Researcher: The starting design is an antibody Fv against a DUF3846 domain-containing protein.

Target: MKAIRKLIRADGAETELHGPHALQDVRQMIGADALDTVSLADRVHVMLVDDEGILKNLPVNPAATRLYQDARGVPHQIRGDVVIVPDSDYAREA

Starting design: VH: EVQLVESGGGLVQPGGSLRLSCAASGFTVSLYRMTWVRQAPGKGLEWIGYIYPLDSSTYYASWAKSRSTISRDTSKNTVYLQMGSLRAEDMAVYYCARDIGGGLHSMDAWGQGTTVTVSS VL: AIRMTQSPSSFSASTGDRVTITCQASESIGRYLSWYQQKPGKAPKLLIYYASLLQSGVPSRFSGSGSGTDFTLTISSLQPEDFATYYCAQGPLRKNKPSVFGGGTKVEIK

Predicted starting complex, target first:
Amino acid sequence: MKAIRKLIRADGAETELHGPHALQDVRQMIGADALDTVSLADRVHVMLVDDEGILKNLPVNPAATRLYQDARGVPHQIRGDVVIVPDSDYAREA
Amino acid sequence: EVQLVESGGGLVQPGGSLRLSCAASGFTVSLYRMTWVRQAPGKGLEWIGYIYPLDSSTYYASWAKSRSTISRDTSKNTVYLQMGSLRAEDMAVYYCARDIGGGLHSMDAWGQGTTVTVSS
Amino acid sequence: AIRMTQSPSSFSASTGDRVTITCQASESIGRYLSWYQQKPGKAPKLLIYYASLLQSGVPSRFSGSGSGTDFTLTISSLQPEDFATYYCAQGPLRKNKPSVFGGGTKVEIK
Repeated sequence: MKAIRKLIRADGAETELHGPHALQDVRQMIGADALDTVSLADRVHVMLVDDEGILKNLPVNPAATRLYQDARGVPHQIRGDVVIVPDSDYAREA
Repeated sequence: EVQLVESGGGLVQPGGSLRLSCAASGFTVSLYRMTWVRQAPGKGLEWIGYIYPLDSSTYYASWAKSRSTISRDTSKNTVYLQMGSLRAEDMAVYYCARDIGGGLHSMDAWGQGTTVTVSS
Repeated sequence: AIRMTQSPSSFSASTGDRVTITCQASESIGRYLSWYQQKPGKAPKLLIYYASLLQSGVPSRFSGSGSGTDFTLTISSLQPEDFATYYCAQGPLRKNKPSVFGGGTKVEIK
């Protein structure tokens, strides 16, 4: 399985990320005070999101929303920039 | 398959302490908010506290914060609740639960619970 | 702190009945409201999250509605396996906020 690490902006821009990043760096990349997680449909990757995206009224992220709907099958929207990483990047980190 | 299994319950004496474990399988525990909830016999559900994903910050109910610690060991994929100064009112079934994620703040997976009995 | 008030605390119903359970928050919680089902000796099971989203594997006879302070769980046609206690819960609105449960509603067989 190919490891995917990328930043997806709400405006559609995608940036490949190189190597695992510390949680503080992910928070800064997407401007989040608190992170939350969505397990993706492949059960290998997770999408890290701003836990307060709804409260902040961040713009809808169409690509992240599609990934969420593929994983959960419900009509809910993901807001703000997101980071996709293998869940294994954090399996041993506290 | 997502599973949560609590352990560490049993009989404790007043003034004593407990250390409960919540072993997770099918997901990486450090990526999710993990919550402890209890239920006294014949009573409703009572939130205790949670450990936040990724950065390990914790937050507790006001009644619990002075005597409770929630922690996690990522190498064992396990979350813990330690509580001291136990009293009769702490007799309950203790559950751990996983947040559904995505900023939606609901608990989509629960363990079977472990029972703590406080002797009188 | 936010209080969650469920109504009724209990009631009796027959198989096939339409059942409505309500939950009122003491202040607006947006749509951060979930419904759980609990049978004796078992852990709670998530039914509805974000006020109206149906959890995977939950029958379509369950539905949720509401926003702000007033929320409703509806069972369109009660089945024998639906006799249980139902809890509403407010999820944390942001980091370092509590989660709060309602007092529960017991649905008993008539």

How does it sit?

Modeller: All structures and binding outcomes here are computed predictions, not measurements. H: and L: mark the antibody's heavy and light chains, each numbered sequentially; unprefixed residues are the target's. CDR-H1 and CDR-H3 meet the strand around Asp36 and Thr37, CDR-H2 covers Leu23, and the light chain reaches Ile54 and His76. Each round is compared with the working design, which changes only when predicted binding improves.

Researcher: What about H: aspartate 55 to tryptophan and H: histidine 105 to tyrosine?

Modeller: They are predicted to impair binding. In CDR-H2, H:Trp55 trades a salt bridge with Arg27 for packing against Leu23, Ala34 and Leu35. In CDR-H3, H:Tyr105 keeps the hydrogen bond to Asp51 but loses the packing. The added hydrophobic contact may not repay those losses.

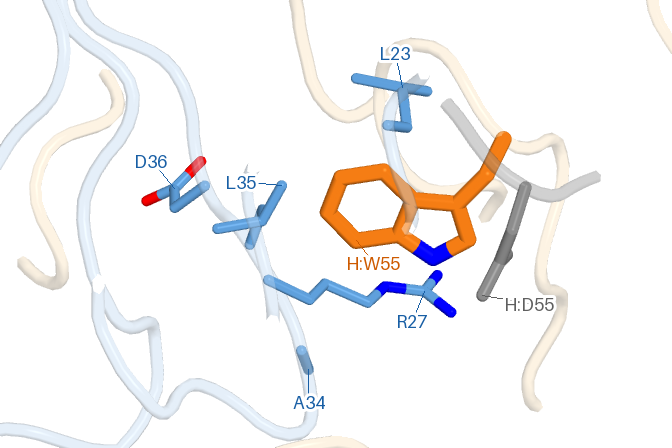
H: aspartate 55 to tryptophan near Leu23, Arg27 and Leu35, with old side chains gray, new ones orange and target residues blue. The close-ups each come from a single predicted structure, whose polar contacts are dashed; only those that persist from model to model count as bonds in the text.

Researcher: And H: isoleucine 100 to aspartate with H: glycine 103 to arginine, both in CDR-H3?

Modeller: These are predicted to impair binding severely. H:Ile100 rested against Arg72, and the H:Gly103 backbone hydrogen-bonded to Asp36. Neither replacement holds a stable contact, though their charges look complementary to those partners.

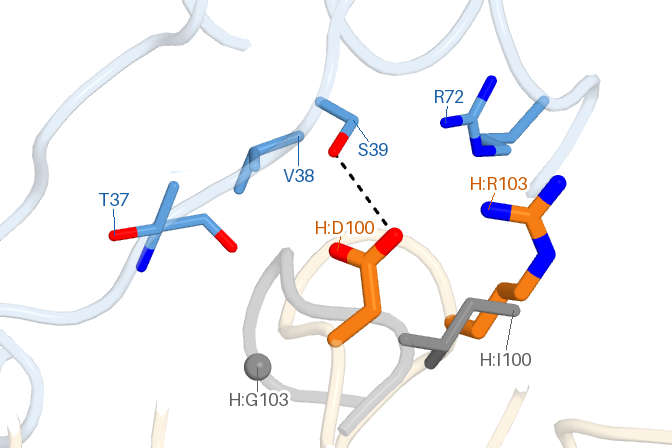
H: isoleucine 100 to aspartate and H: glycine 103 to arginine near Thr37 and Arg72, with the old binder superimposed on the new pose.

Researcher: H: leucine 31 to histidine with H: glycine 101 to serine?

Modeller: This pair is predicted to improve binding and enters the working design. In CDR-H1, H:His31 retains leucine's packing on Thr37, Val46 and Asp87, gives up Tyr90, and hydrogen-bonds to Ser39 and Asp87. Its ring seems suited to this partly polar patch. H:Ser101, where glycine only grazed the target, meets Val38 and bonds to Tyr68 through its backbone. Either could be responsible.

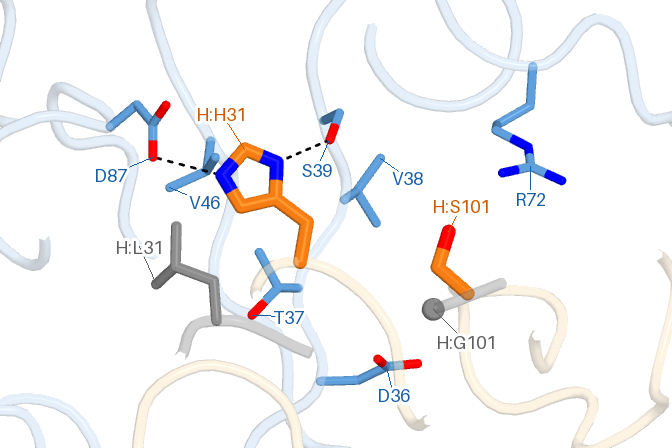
H: leucine 31 to histidine and H: glycine 101 to serine beside Val38, Ser39 and Asp87.

Researcher: How do H: aspartate 108 to asparagine and L: leucine 53 to isoleucine fare?

Modeller: The mutations are predicted to impair binding. H:Asp108 in CDR-H3 has a salt bridge with Arg72, which neutral asparagine loses. That is the likelier cause, since either CDR-L2 side chain merely brushes Pro75.

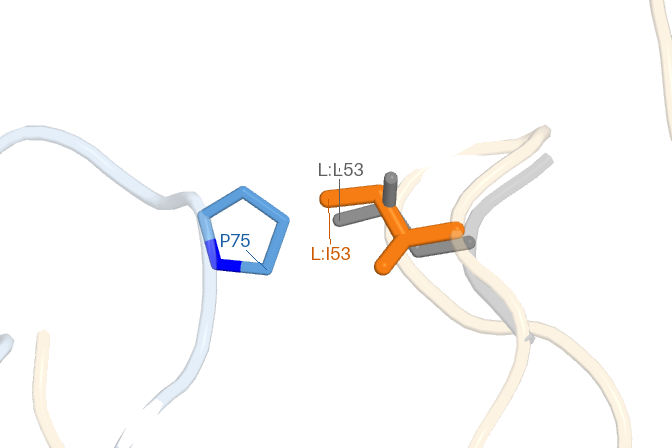
L: leucine 53 to isoleucine beside Pro75.

Researcher: H: leucine 104 to phenylalanine with L: tyrosine 32 to asparagine?

Modeller: Predicted binding is essentially unchanged. H:Phe104 in CDR-H3 keeps the His76 contact and adds Ile54, while L:Asn32 in CDR-L1 lets go of Ile54. One may offset the other.

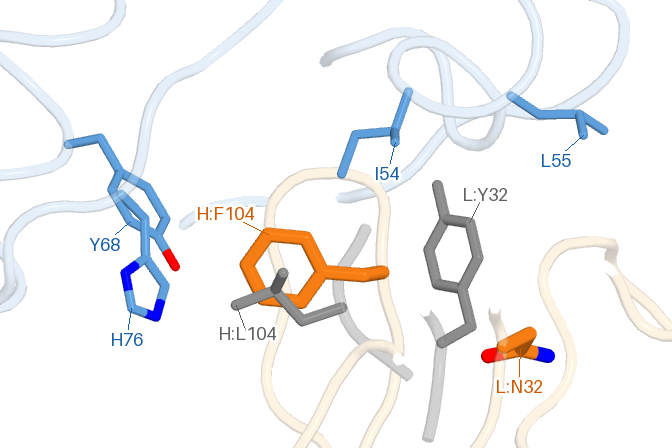
H: leucine 104 to phenylalanine and L: tyrosine 32 to asparagine near Ile54 and His76.

Researcher: What of H: glycine 102 to glutamate and L: leucine 93 to phenylalanine?

Modeller: Together they are predicted to impair binding. H:Glu102 keeps the backbone bond to Asp36 and reaches Val38, Tyr68 and Ile78, but brings its negative charge close to Asp36. Repulsion or crowding may outweigh those gains and the closer packing of L:Phe93, in CDR-L3, against Leu55.

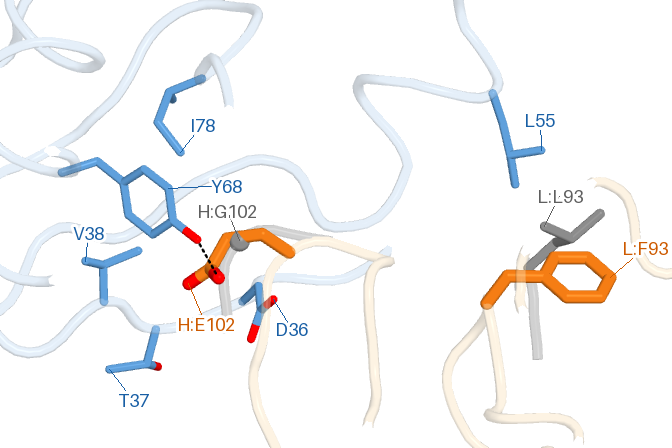
H: glycine 102 to glutamate and L: leucine 93 to phenylalanine near Asp36, Tyr68 and Leu55.

Researcher: H: arginine 98 to methionine with L: tyrosine 32 to histidine?

Modeller: That is predicted to impair binding. H:Met98, at the base of CDR-H3, removes a positive charge near Arg72, which ought to help, and L:His32 still touches Ile54. H:Tyr32 does lose its hydrogen bond to Arg72, so H:Arg98 may support the neighbouring loops.

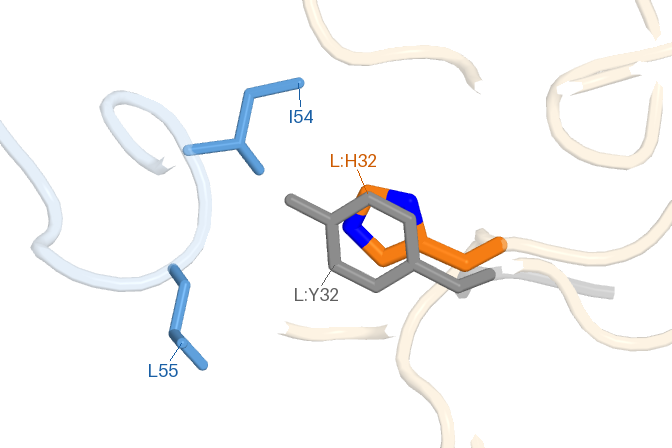
L: tyrosine 32 to histidine beside Ile54 and Leu55.

Researcher: And L: tyrosine 32 to proline with L: tyrosine 50 to glycine?

Modeller: The prediction stays about level. The CDR-L1 ring's contact with Ile54 and the CDR-L2 ring's with His76 both vanish, while CDR-H3 gains backbone bonds to Arg72 and His76. These tyrosines appear dispensable, or their loss is compensated.

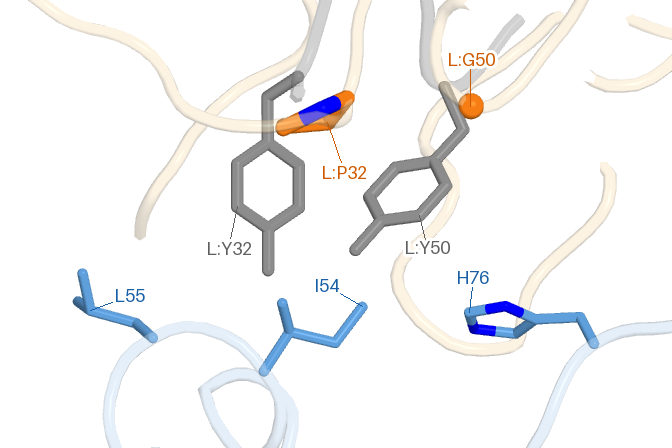
L: tyrosine 32 to proline and L: tyrosine 50 to glycine near Ile54 and His76.

Researcher: H: glycine 103 to arginine with H: leucine 104 to glutamine?

Modeller: They are predicted to impair binding greatly. H:Arg103 swaps the backbone bond to Asp36 for a salt bridge and lies against Val49, Ile54, His76 and Ile78. H:Gln104 stays on His76 and bonds to Tyr68. Despite the added contacts, a bulky charge among mostly hydrophobic residues may be costly.

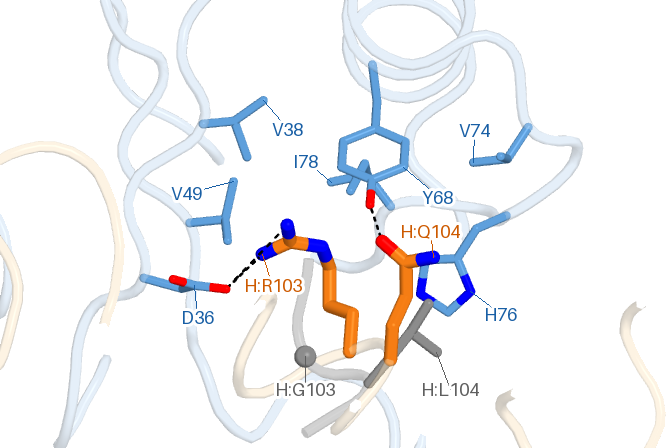
H: glycine 103 to arginine and H: leucine 104 to glutamine near Asp36, Tyr68 and His76.

Researcher: What if H: leucine 54 to histidine accompanies H: glycine 103 to arginine?

Modeller: This is predicted to impair binding sharply, and the pose is too uncertain to read new contacts from. H:Leu54 had covered Leu23, Thr37 and Tyr90 from CDR-H2. H:Arg103 is common to three large predicted setbacks, making it the suspect, though it never appears alone.

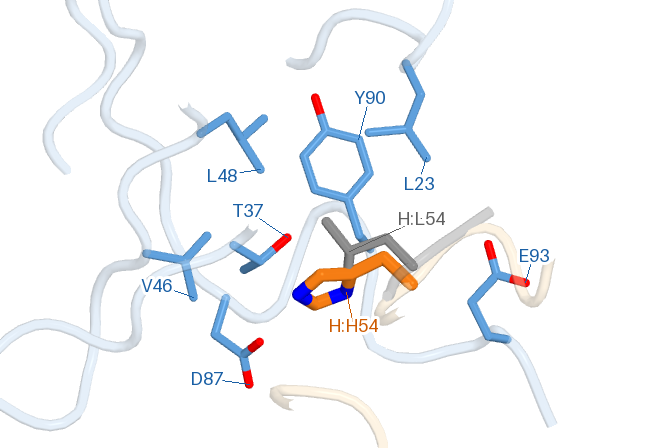
H: leucine 54 to histidine near Leu23, Thr37 and Tyr90.

Researcher: H: serine 56 to arginine with L: glycine 30 to tyrosine?

Modeller: These are predicted to improve binding, and both join the working design. In CDR-H2, H:Arg56 loses serine's hydrogen bond to Glu93 and only skims the target's tail. In CDR-L1, L:Tyr30 lays a ring against Leu55, where glycine had no lasting contact. That hydrophobic packing is a plausible source of the gain, but it isn't isolated.

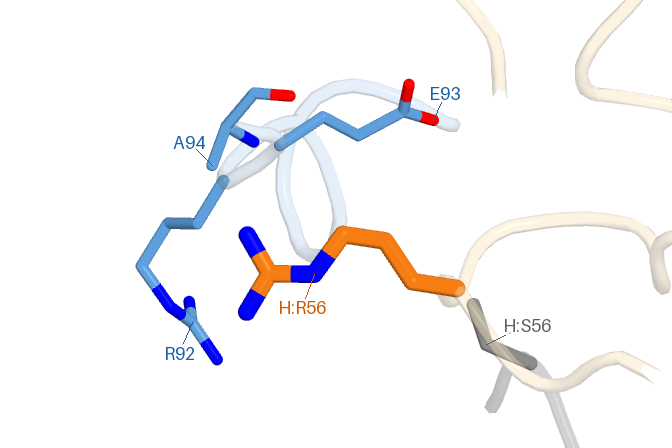
H: serine 56 to arginine beside Arg92, Glu93 and Ala94.

Researcher: Then H: histidine 31 to serine with L: tyrosine 30 to lysine?

Modeller: The pair is predicted to impair binding substantially. H:Ser31 loses the hydrogen bonds to Ser39 and Asp87 and the packing on Arg43 and Val46, probably because it is too short. L:Lys30 still touches Leu55.

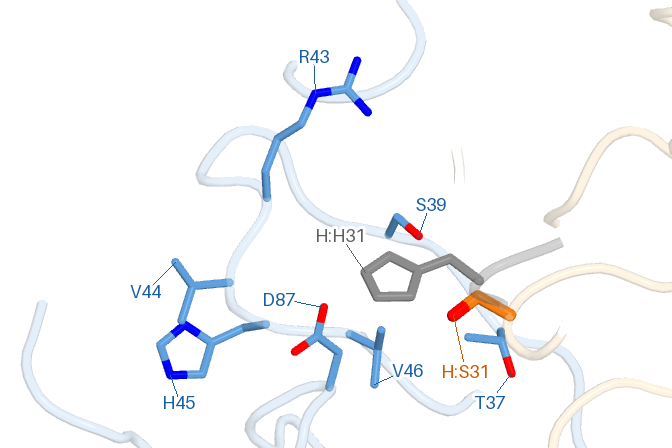
H: histidine 31 to serine near Ser39, Val46 and Asp87.

Researcher: L: glutamine 55 to histidine with L: lysine 95 to arginine?

Modeller: They are predicted to improve binding and pass into the working design. The CDR-L2 position has no stable contact before or after, and L:Arg95 in CDR-L3 rests on Ala34 as lysine did. Nearby, L:Tyr49 gains Val74 and L:Arg94 regains Leu55, so the effect may be indirect.

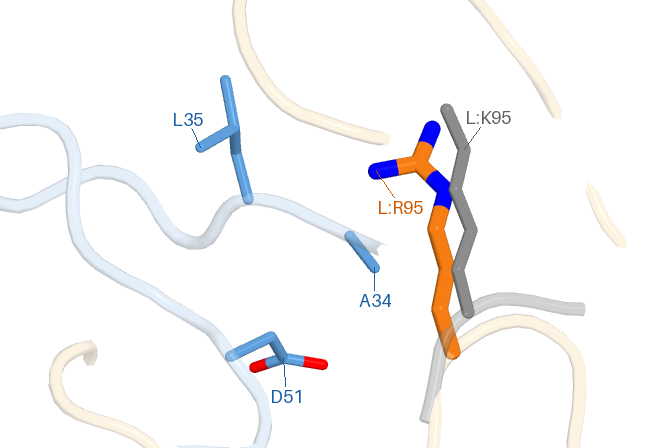
L: lysine 95 to arginine near Ala34, Leu35 and Asp51.

Researcher: How about H: glycine 102 to leucine with L: tyrosine 30 to lysine?

Modeller: This combination is predicted to impair binding. H:Leu102 keeps its backbone bond and fits against Val38, Val49, Tyr68 and Ile78, but H:Ser101 and H:Gly103 lose their bonds to Tyr68 and Asp36. With the glutamate result, this suggests bulk disturbs the loop. L:Lys30, still on Leu55, may share the blame.

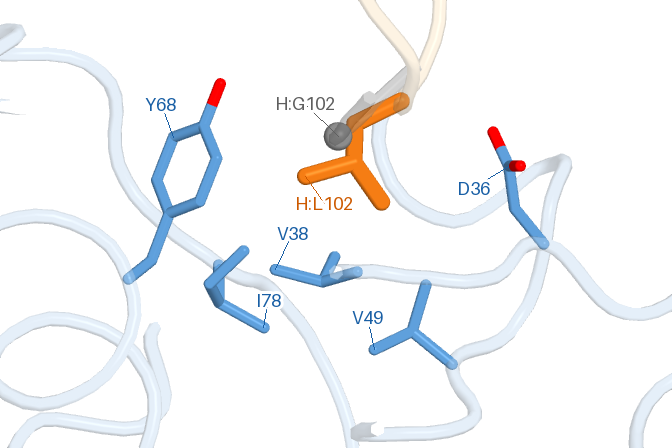
H: glycine 102 to leucine among Asp36, Val38, Tyr68 and Ile78.

Researcher: H: glycine 26 to glutamate with H: arginine 98 to tyrosine?

Modeller: These are predicted to impair binding markedly. H:Glu26 in CDR-H1 loses a glancing contact with Arg43, as H:His31 loses its packing there, and H:Tyr98 hardly reaches Arg72. Such small contact changes don't explain the size of the drop.

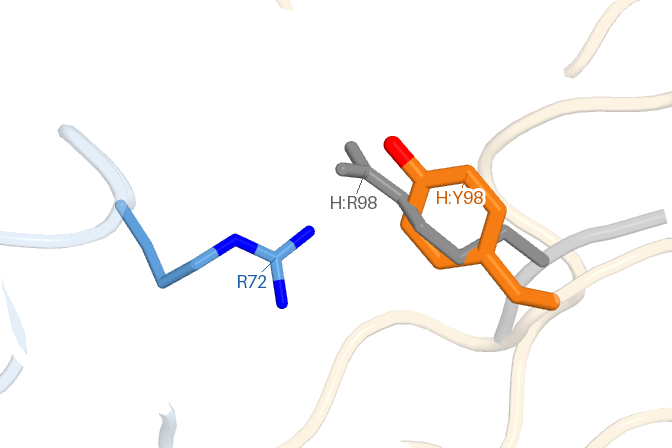
H: arginine 98 to tyrosine beside Arg72.

Researcher: And H: tyrosine 32 to leucine with H: arginine 98 to lysine?

Modeller: Together these are predicted to impair binding heavily. In CDR-H1, H:Tyr32 packed against Ser39 and Arg72 and hydrogen-bonded to the latter. Leucine, lacking the ring and hydroxyl, only grazes Thr37. H:Lys98 leaves a positive charge near Arg72 and may not replace arginine structurally.

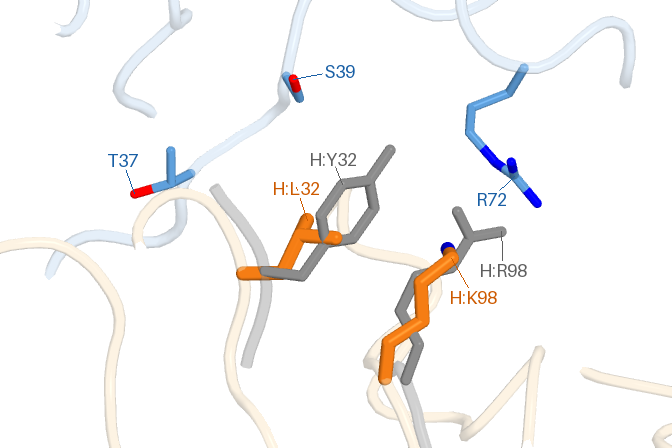
H: tyrosine 32 to leucine and H: arginine 98 to lysine near Ser39 and Arg72.

Researcher: Which design comes out best overall?

Modeller: The one carrying H:His31, H:Arg56, H:Ser101, L:Tyr30, L:His55 and L:Arg95. It is predicted to bind far better than the start, with a confidently modelled interface in which H:Arg56 now forms a salt bridge with Glu93.

Final design: VH: EVQLVESGGGLVQPGGSLRLSCAASGFTVSHYRMTWVRQAPGKGLEWIGYIYPLDRSTYYASWAKSRSTISRDTSKNTVYLQMGSLRAEDMAVYYCARDISGGLHSMDAWGQGTTVTVSS VL: AIRMTQSPSSFSASTGDRVTITCQASESIYRYLSWYQQKPGKAPKLLIYYASLLHSGVPSRFSGSGSGTDFTLTISSLQPEDFATYYCAQGPLRRNKPSVFGGGTKVEIK

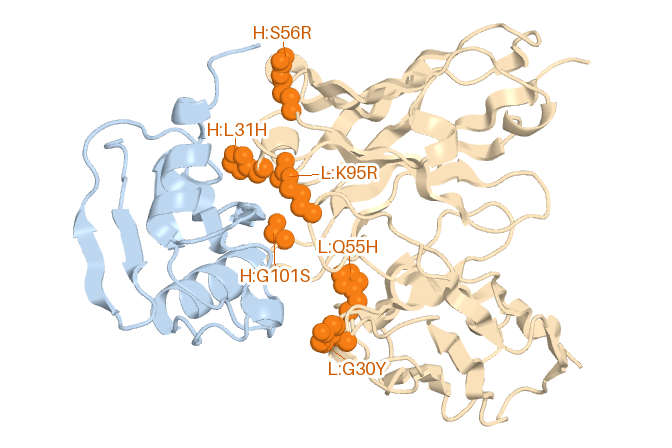
The whole final complex, with the target pale blue, the binder pale orange and side chains that differ from the start as orange spheres.

Researcher: What does this target want from a binder?

Modeller: The mutations came in pairs, so individual assignments are inferences. The predictions favor a polar ring at H:31 bridging Ser39 and Asp87, and H:Tyr32 and H:Asp108 holding Arg72. They favor a compact CDR-H3, with H:Ser101 against Val38 and glycines at H:102 and H:103 bonding to Asp36 through the backbone. An aromatic ring at L:30 seems to suit Leu55, while L:32 and L:50 appear more tolerant.

They disfavor bulky or charged replacements for those glycines, even ones that add contacts, as well as shortening H:His31, neutralizing H:Asp108, or replacing H:Arg98 despite its closeness to Arg72.